The target is an N-acetyltransferase domain-containing protein from Chryseobacterium.

Target sequence: MKYQIKTINELTEKEIEHILQLWNISAWNGMKSAYFQSFFKDSEFHFLLDSHKEITAAIRLNFDFALEISGKTYSFAEAVGLVSAHERKGYGTGLVQVFKENVTQRRLETIGFCHTGLRPFYQKCNIEILYDKARAIKEKAGSGWISSEDDDILIFNVSKERKEQLGKLSTQNNAYLISKE

Starting binder sequence: GLTLRELVSDGQAEKLASYLRDYFGDEIVDNNGEVLTVPDDLDERVEKAKAIAKALVRKAGKPSPEELFKKFSTPENVEFSKQLFEAYGEELAQ

Predicted complex (target, then binder):
């Protein structure tokens, strides 16, 4: 397995097609590469490739992500969209481990989110999980706010201070998801 | 292709209304506890469509099953979703 990182401008059309196949989103079938590039201009794509240069696992690192907590805005990179081509072959686990090492070496404060059903998977990857804390994150829905559909915050790399802050989130101490325009 | 404004115009209001109900579901309400409805104002419709497209783009590739991705890809919604993402993508590419 080879670990590779590509920015949006480094992805080939074939790689975009493969990512779209792995994601399997029907509304995006046949999507023009230019739209994909515009959607993810502030993202990196992290891959595991097999000996035939086929993508076996992928995860996106989103830099257009911040949380407002107690009136202050804190930037994070968001780990999102983990997929693998073949379940139960350890490709997802392997990618999460090298991904965590990468963001740690680069000193990128990085979090992700999951449902309760994925707790055993991320525990196996030695990712720290802040249980139920994603439920305290509000996301914009038109002119109002709705609660996040995720349960947990995944800690890939953050300072002690940020981790303590995230651990204090609750229904009475919400965070608000901020993104560009 | 259609622009966002054309996609959510009065000739498409019934499709947008159906899409909003599927996207937000019966249990999704605004901060005032009101069920989200299709605005009469065209500029507000465009802003709602952009907000939905942006939220779904951010969530792309999530591995767990979830109602939001299923709802926009149903047979009833898939064509409107394709048109939405094409219109949004064209606006961003521009």
């Amino acid at each position: 397995m080879k670990y590779q990182i590509k920015t949006i401008n480094e992805l080939t059309e074939k790689e975009i097609e493969h990512i779209l196949q792995l994601w399997n989103i029907s509304a995006w079938n046949g999507m023009k590469s230019a739209y994909f590039q515009s959607f993810f201009k502030d993202s990196e794509f992290h891959f595991l490739l097999d000996s035939h240069k086929e993508i076996t696992a992928a995860i996106r690192l989103n830099f257009d992500f911040a949380l407002e907590i107690s009136g202050k805005t804190y930037s994070f990179a968001e780990a999102v969209g983990l997929v693998s081509a073949h379940e139960r072959k350890g490709y997802g686990t392997g990618l999460v481990q090298v991904f965590k090492e990468n963001v740690t070496q680069r000193r990128l404060e990085t979090i992700g989110f999951c449902h309760t059903g994925l707790r055993p998977f991320y525990q196996k990857c030695n990712i720290e999980i802040l249980y139920d804390k994603a439920r305290a994150i509000k996301e914009k829905a038109g002119s109002g706010w709705i609660s996040s559909e995720d349960d947990d915050i995944l800690i890939f790399n953050v300072s002690k201070e940020r981790k303590e802050q995230l651990g204090k989130l609750s229904t009475q101490n919400n965070a608000y998801l901020i993104s560009k325009e | 292709g259609l622009t966002l404004r054309e996609l959510v115009s009065d000739g498409q209001a019934e499709k947008l209304a159906s899409y909003l109900r599927d996207y937000f579901g019966d249990e999704i309400v605004d901060n005032n506890g009101e069920v989200l409805t299709v605005p009469d104002d065209l500029d507000e419709r465009v802003e709602k469509a952009k907000a939905i497209a942006k939220a779904l783009v951010r969530k792309a590739g999530k591995p767990s099953p979830e109602e939001l991705f299923k709802k926009f890809s149903t047979p009833e919604n898939v064509e409107f979703s394709k048109q939405l993402f094409e219109a949004y993508g064209e606006e961003l590419a521009q």

Every structure and binding outcome described here is a computational prediction, not a measurement.

## Arg58Ser

What does Arg58Ser do in helix 3 of the starting binder?

Result: Predicted affinity falls sharply. Arg58 forms salt bridges with target Glu78 and Glu139 and rests against Leu177. The mutant cannot be placed reliably, plausibly because short, neutral serine cannot replace that charge pairing. The starting design remains the incumbent.

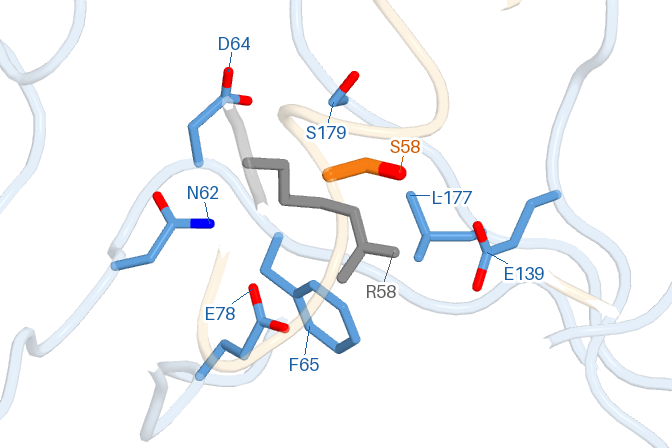
Arg58Ser overlaid on the earlier pose near target Glu78, Glu139 and Leu177, with the old side chain gray, the new one orange and target residues blue. Each close-up shows one of several predicted models, with close polar atoms joined by dashes; a bond that most other predictions lack is treated as absent in the text.

## Lys54Arg, Val57Phe and Ala60Ile

How does the binder respond to Lys54Arg, Val57Phe and Ala60Ile, in and just after helix 3?

Result: The trio is predicted to diminish binding. Position 54 trades hydrogen bonds to target Ser179 and Lys180 for contact with Glu181. Phe57 adds target Met31, while Ile60 exchanges target Phe40 for Ile25. The extra bulk may fit this largely aromatic patch poorly, though no change is isolated.

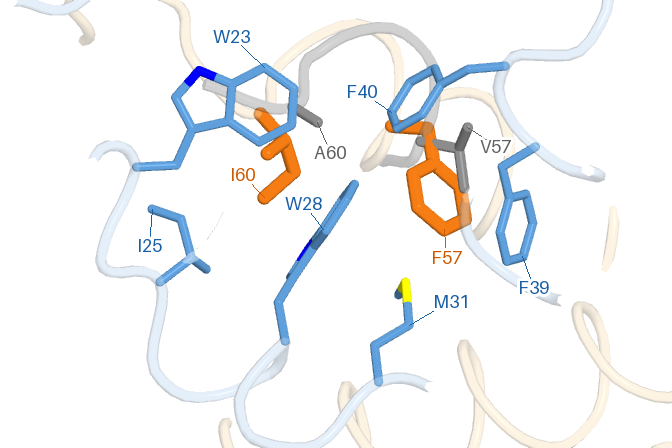
Ala60Ile and Val57Phe among target Trp23, Trp28, Phe39 and Phe40.

## Gly89Ala

What happens when Gly89Ala adds a methyl group to binder helix 5?

Result: Predicted affinity falls steeply. Gly89 only grazes target Tyr35, Ser38 and Phe39, and the mutant has no dependable bound model. Alanine usually suits helices, so glycine's advantage may be that it allows a close approach.

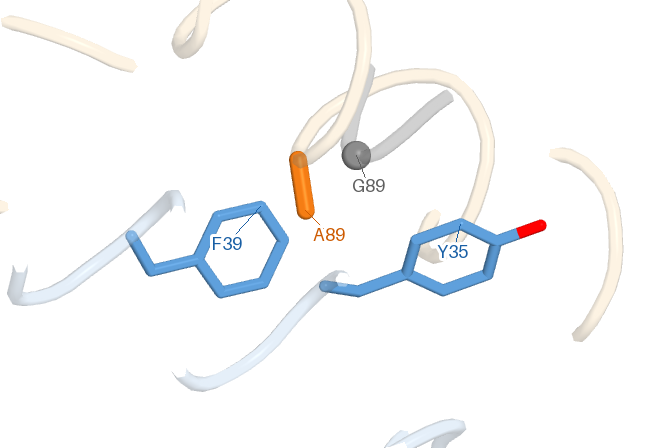
Gly89Ala overlaid on the earlier pose beside target Tyr35 and Phe39.

## Lys59Tyr

Does Lys59Tyr, swapping a charge for a ring in helix 3, matter?

Result: Predicted affinity holds roughly steady, and the incumbent stays. Lys59 makes salt bridges with target Glu139 and Glu149, whereas tyrosine only brushes Ser148 and Asp150. Those bridges appear dispensable in this design.

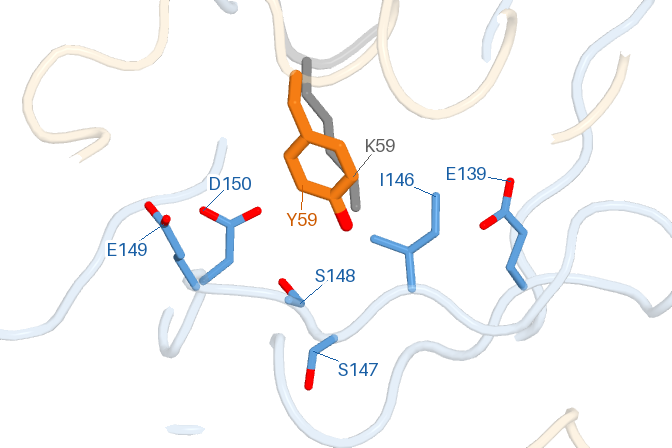
Lys59Tyr near target Glu139, Ser148, Glu149 and Asp150.

## Gly89Tyr

How does an aromatic ring fare in helix 5, with Gly89Tyr?

Result: This mutant is predicted to diminish binding. Tyrosine lies against target Tyr35, Ser38 and Phe39, which glycine hardly reaches, but binder Glu90 loses its hydrogen bond and packing with target Tyr35. The ring's own contacts may partly repay the disruption, making it less costly than alanine.

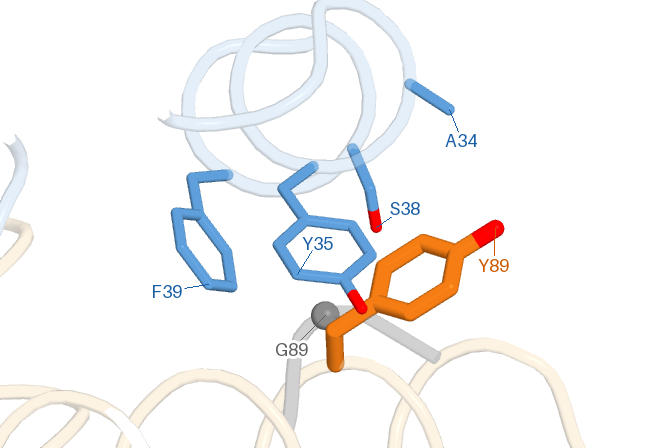
Gly89Tyr beside target Tyr35, Ser38 and Phe39.

## Arg58Tyr

What if Arg58Tyr puts a large, neutral side chain in helix 3?

Result: Predicted affinity falls. Tyrosine keeps contact with target Leu177, meets Phe65 and hydrogen-bonds to Glu78, but arginine's salt bridges are gone. It seems to fill the site better than serine without making up for the charge.

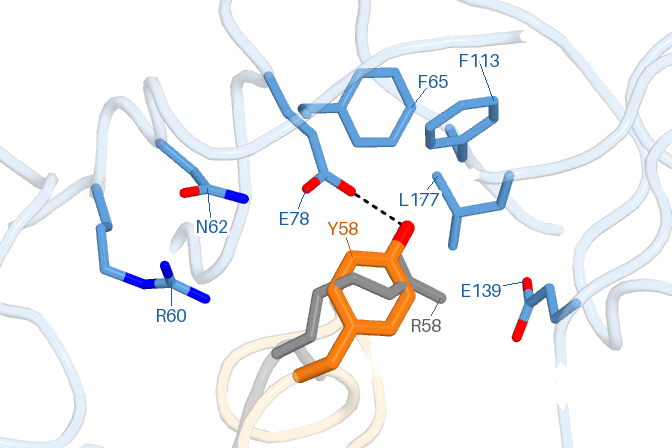
Arg58Tyr among target Phe65, Glu78, Glu139 and Leu177.

## Gly89Leu

What does Gly89Leu, a branched hydrophobic change, do in helix 5?

Result: It is predicted to diminish binding greatly. Glycine's light contact with target Tyr35, Ser38 and Phe39 gives way to an uncertain binding mode. Glycine outperforms alanine, leucine and tyrosine, but size alone cannot explain this, since the largest replacement costs least.

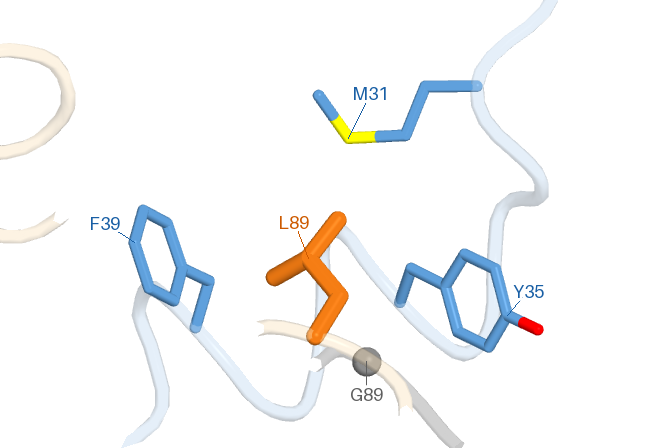
Gly89Leu near target Met31, Tyr35 and Phe39.

## Glu27Arg

What comes of reversing a binder loop's charge with Glu27Arg?

Result: Predicted affinity rises, and this mutant becomes the incumbent. Glu27 has no consistent partner, while Arg27 lies against target Glu149, although binder Lys62 loses its salt bridge to that residue. A positive side chain probably suits this acidic neighborhood better than a negative one.

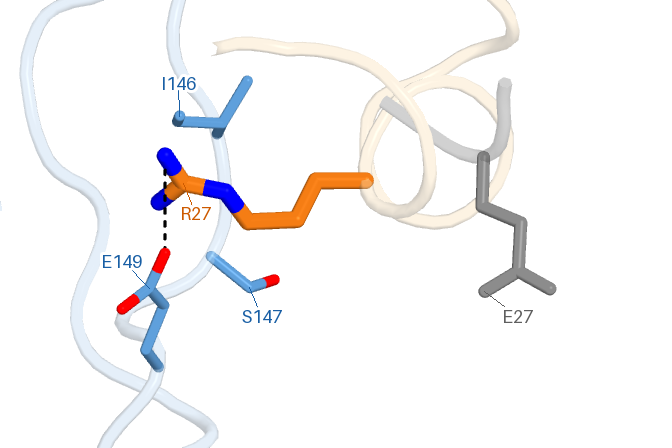
Glu27Arg near target Ile146, Ser147 and Glu149, with the old binder overlaid on the new pose.

## Val57Ile, Arg58Glu and Lys62Glu

How do Val57Ile, Arg58Glu and Lys62Glu affect the new incumbent?

Result: Predicted affinity falls a long way. In the incumbent, Val57 nestles against target Trp28, Phe39 and Phe40, Arg58 pairs with target Glu78 and Glu139, and Lys62 pairs with target Asp150. The mutant has no trustworthy placement. Repulsion between acids is a likely cause, though isoleucine may contribute.

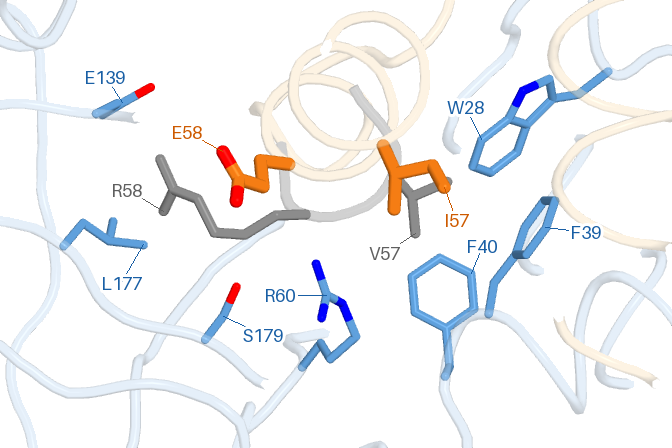
Arg58Glu and Val57Ile overlaid on the earlier pose near target Trp28, Phe39, Phe40 and Glu139.

## Arg27Ser, Lys54Gln and Gly89Leu

What is the joint effect of Arg27Ser, Lys54Gln and Gly89Leu?

Result: Together they are predicted to diminish binding severely. Beforehand, Arg27 touches target Glu149 and Lys54 hydrogen-bonds to the backbone of target Lys180; afterward, the complex is too uncertain to read. Gly89Leu is very costly alone and could be explanation enough.

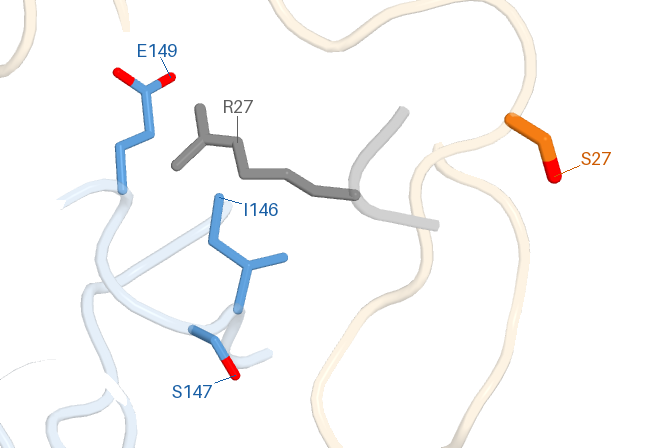
Arg27Ser overlaid on the earlier pose beside target Ile146, Ser147 and Glu149.

## Val57Glu, Lys59Arg and Gly61Tyr

What about Val57Glu, Lys59Arg and Gly61Tyr, around the end of helix 3?

Result: Predicted affinity falls dramatically, and no reliable complex emerges. Val57Glu puts a charge where valine meets target Trp28, Phe39 and Phe40, and Gly61Tyr adds bulk where glycine skims target Trp23, Gly81 and Leu82. Either seems more disruptive than Lys59Arg, which preserves the charge facing target Glu139, but their effects cannot be separated.

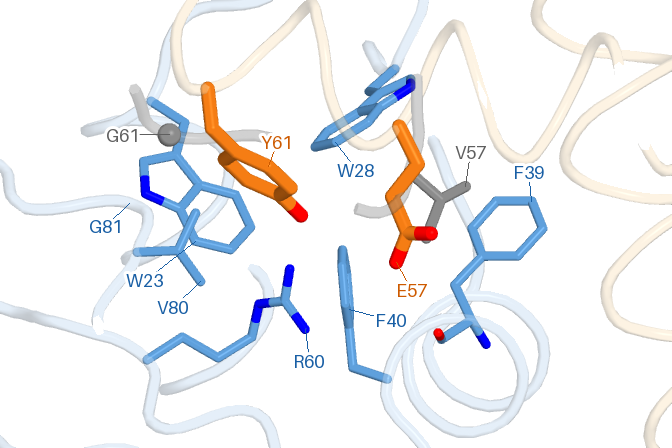
Gly61Tyr and Val57Glu among target Trp23, Trp28, Phe39, Phe40 and Gly81.

## Phe24Arg

Where does Phe24Arg, in binder helix 2, leave the design?

Result: Predicted affinity is essentially unchanged, and Phe24 stays. Its ring rests on target Ala141 and Ile146, while arginine finds no lasting contact. That hydrophobic packing apparently contributes little.

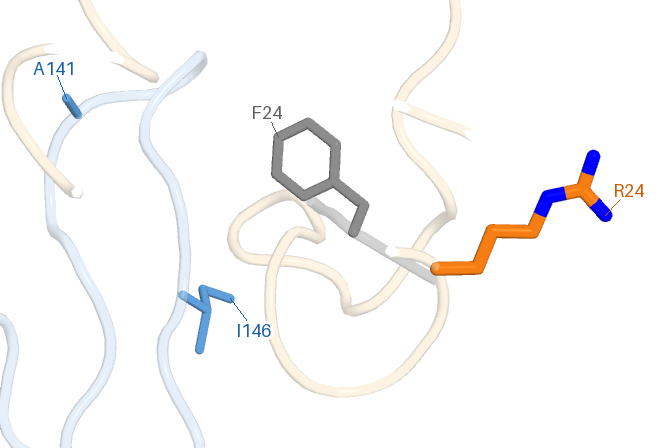
Phe24Arg beside target Ala141 and Ile146.

## Ala55His

What happens when Ala55His introduces a polar ring into helix 3?

Result: The change is predicted to boost binding and joins Arg27 in the incumbent. Alanine makes no regular contact, but histidine hydrogen-bonds to target Glu139 and presses against both it and Ile146. The ring probably fills unused space while satisfying a polar partner.

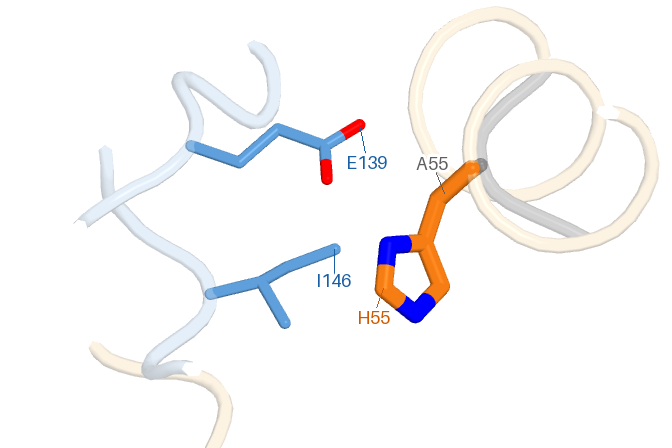
Ala55His beside target Glu139 and Ile146.

## Arg27Lys, Lys70Thr and Glu86Met

How does a mutant with Arg27Lys, Lys70Thr and Glu86Met compare?

Result: Its predicted affinity falls. Lys27 retains backbone pairing with target Ser147 and contact with Glu149, but lacks arginine's side-chain hydrogen bond to the former and salt bridge to the latter. Position 70 has no stable contact either way, and position 86 still touches target Tyr35. That points to position 27 without proving it responsible.

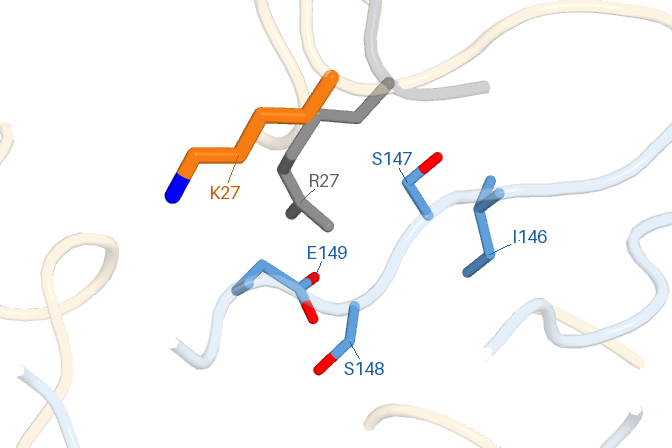
Arg27Lys near target Ser147, Ser148 and Glu149.

## Arg27Gln, Asp30Lys and Phe85Tyr

What follows from the loop changes Arg27Gln and Asp30Lys, plus Phe85Tyr in helix 5?

Result: This set is predicted to diminish binding. Gln27 gives up arginine's bonds to target Ser147 and Glu149, and position 30 loses its faint contact with target Ser143 through Trp145. Tyr85 gains a hydrogen bond to target Trp28 and contact with Phe39, but the loop's losses may outweigh these.

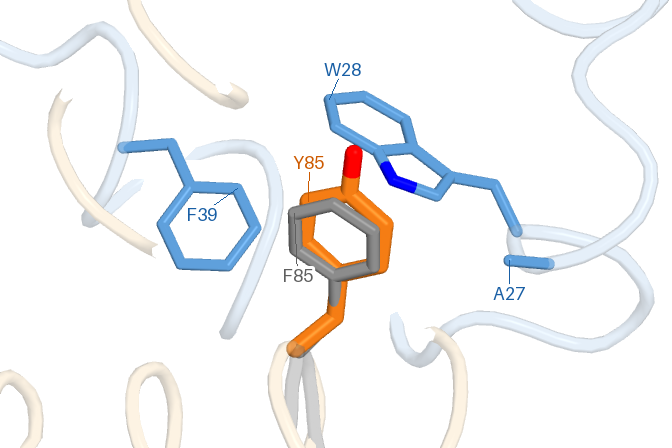
Phe85Tyr beside target Ala27, Trp28 and Phe39.

## Arg58Met

How does the long, flexible side chain of Arg58Met perform in helix 3?

Result: Predicted affinity falls. The backbone hydrogen bond to target Arg60 survives, but the salt bridges to Glu78 and Glu139 and the packing against Leu177 disappear. As with serine and tyrosine, the outcome suggests that this site favors reach combined with positive charge.

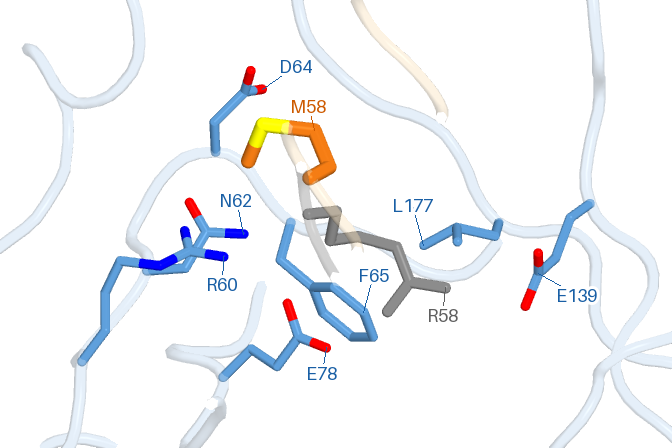
Arg58Met among target Arg60, Glu78, Glu139 and Leu177.

## Asn31Glu, Lys62Asn and Pro65Val

What do Asn31Glu and Lys62Asn in the binder's loops do alongside Pro65Val in helix 4?

Result: Predicted affinity rises, and all three enter the incumbent. Glu31 replaces hydrogen bonds to the backbone of target Ser143 with a side-chain bond and packing there. Asn62 hydrogen-bonds to target Asp150, giving up lysine's salt bridge and its bond to target Phe113. Val65 reaches target Glu149, where proline has no steady contact. A closer fit along this stretch may explain the gain, but no single change can be credited.

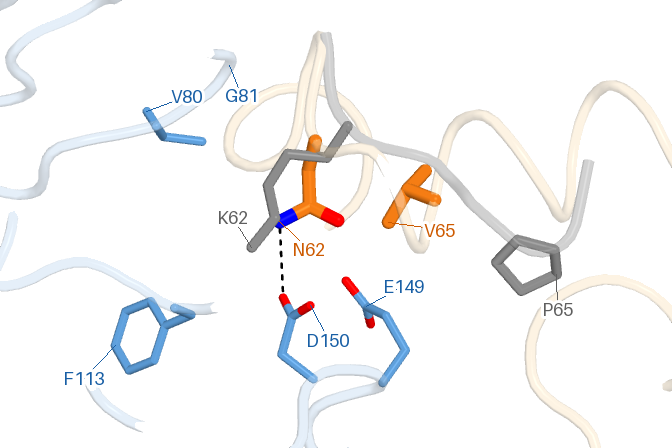
Lys62Asn and Pro65Val near target Phe113, Glu149 and Asp150.

## Lys50Arg, Glu66Met and Lys82Phe

How do Lys50Arg, Glu66Met and Lys82Phe, in helices 3, 4 and 5, play out?

Result: Predicted affinity stays about level, so the incumbent stands. Position 50 loses a marginal contact with target Glu181, and Met66 meets target Ile25 as glutamate does. Phe82 only skims target Ala27 and Asn29, whereas lysine rests on Ala27. The added hydrophobic groups seem to find little new surface to cover.

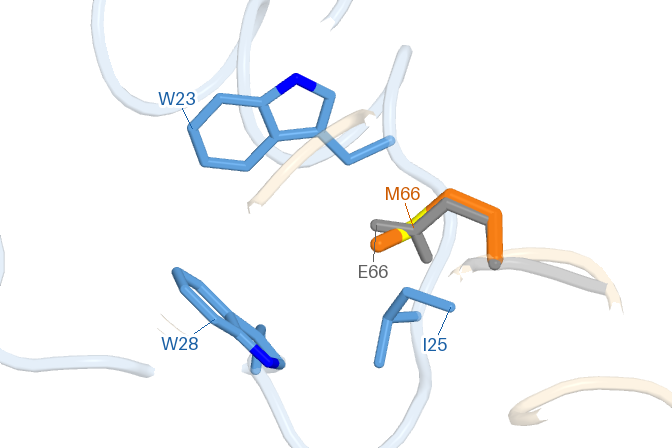
Glu66Met near target Trp23, Ile25 and Trp28.

## What this target wants

The best design in the series carries Glu27Arg, Asn31Glu, Ala55His, Lys62Asn and Pro65Val. Its predicted affinity is far above the start's, and its interface is modelled with confidence.

Final binder sequence: GLTLRELVSDGQAEKLASYLRDYFGDRIVDENGEVLTVPDDLDERVEKAKAIAKHLVRKAGNPSVEELFKKFSTPENVEFSKQLFEAYGEELAQ

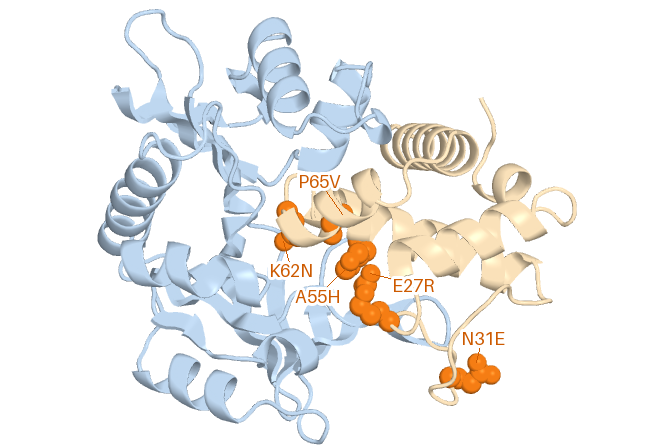
The final complex, with the target pale blue, the binder pale orange and side chains that differ from the start as orange spheres.

The predictions favor well-placed positive charges and hydrogen-bond donors facing the target's acids. Binder Arg58 bridges target Glu78 and Glu139 and beats every replacement tried. Binder Arg27 engages target Ser147 and Glu149, and binder His55 fits against target Glu139 and Ile146. Not every salt bridge is needed: binder position 59 tolerates tyrosine, and the best design has neutral Asn62, favored as a set with Glu31 and Val65.

Against the target's aromatic surface of Trp23, Trp28, Tyr35, Phe39 and Phe40, the predictions favor keeping the binder's compact, nonpolar Val57 and Ala60 and its Phe85 ring, although these are varied only in combinations. The case for glycine at binder position 89 is more direct, despite how little it touches.

The models argue against removing the arginine at binder position 58 or adding a side chain at 89. More tentatively, they disfavor replacing Arg27 and putting charge or bulk at position 57, or bulk at 60 and 61.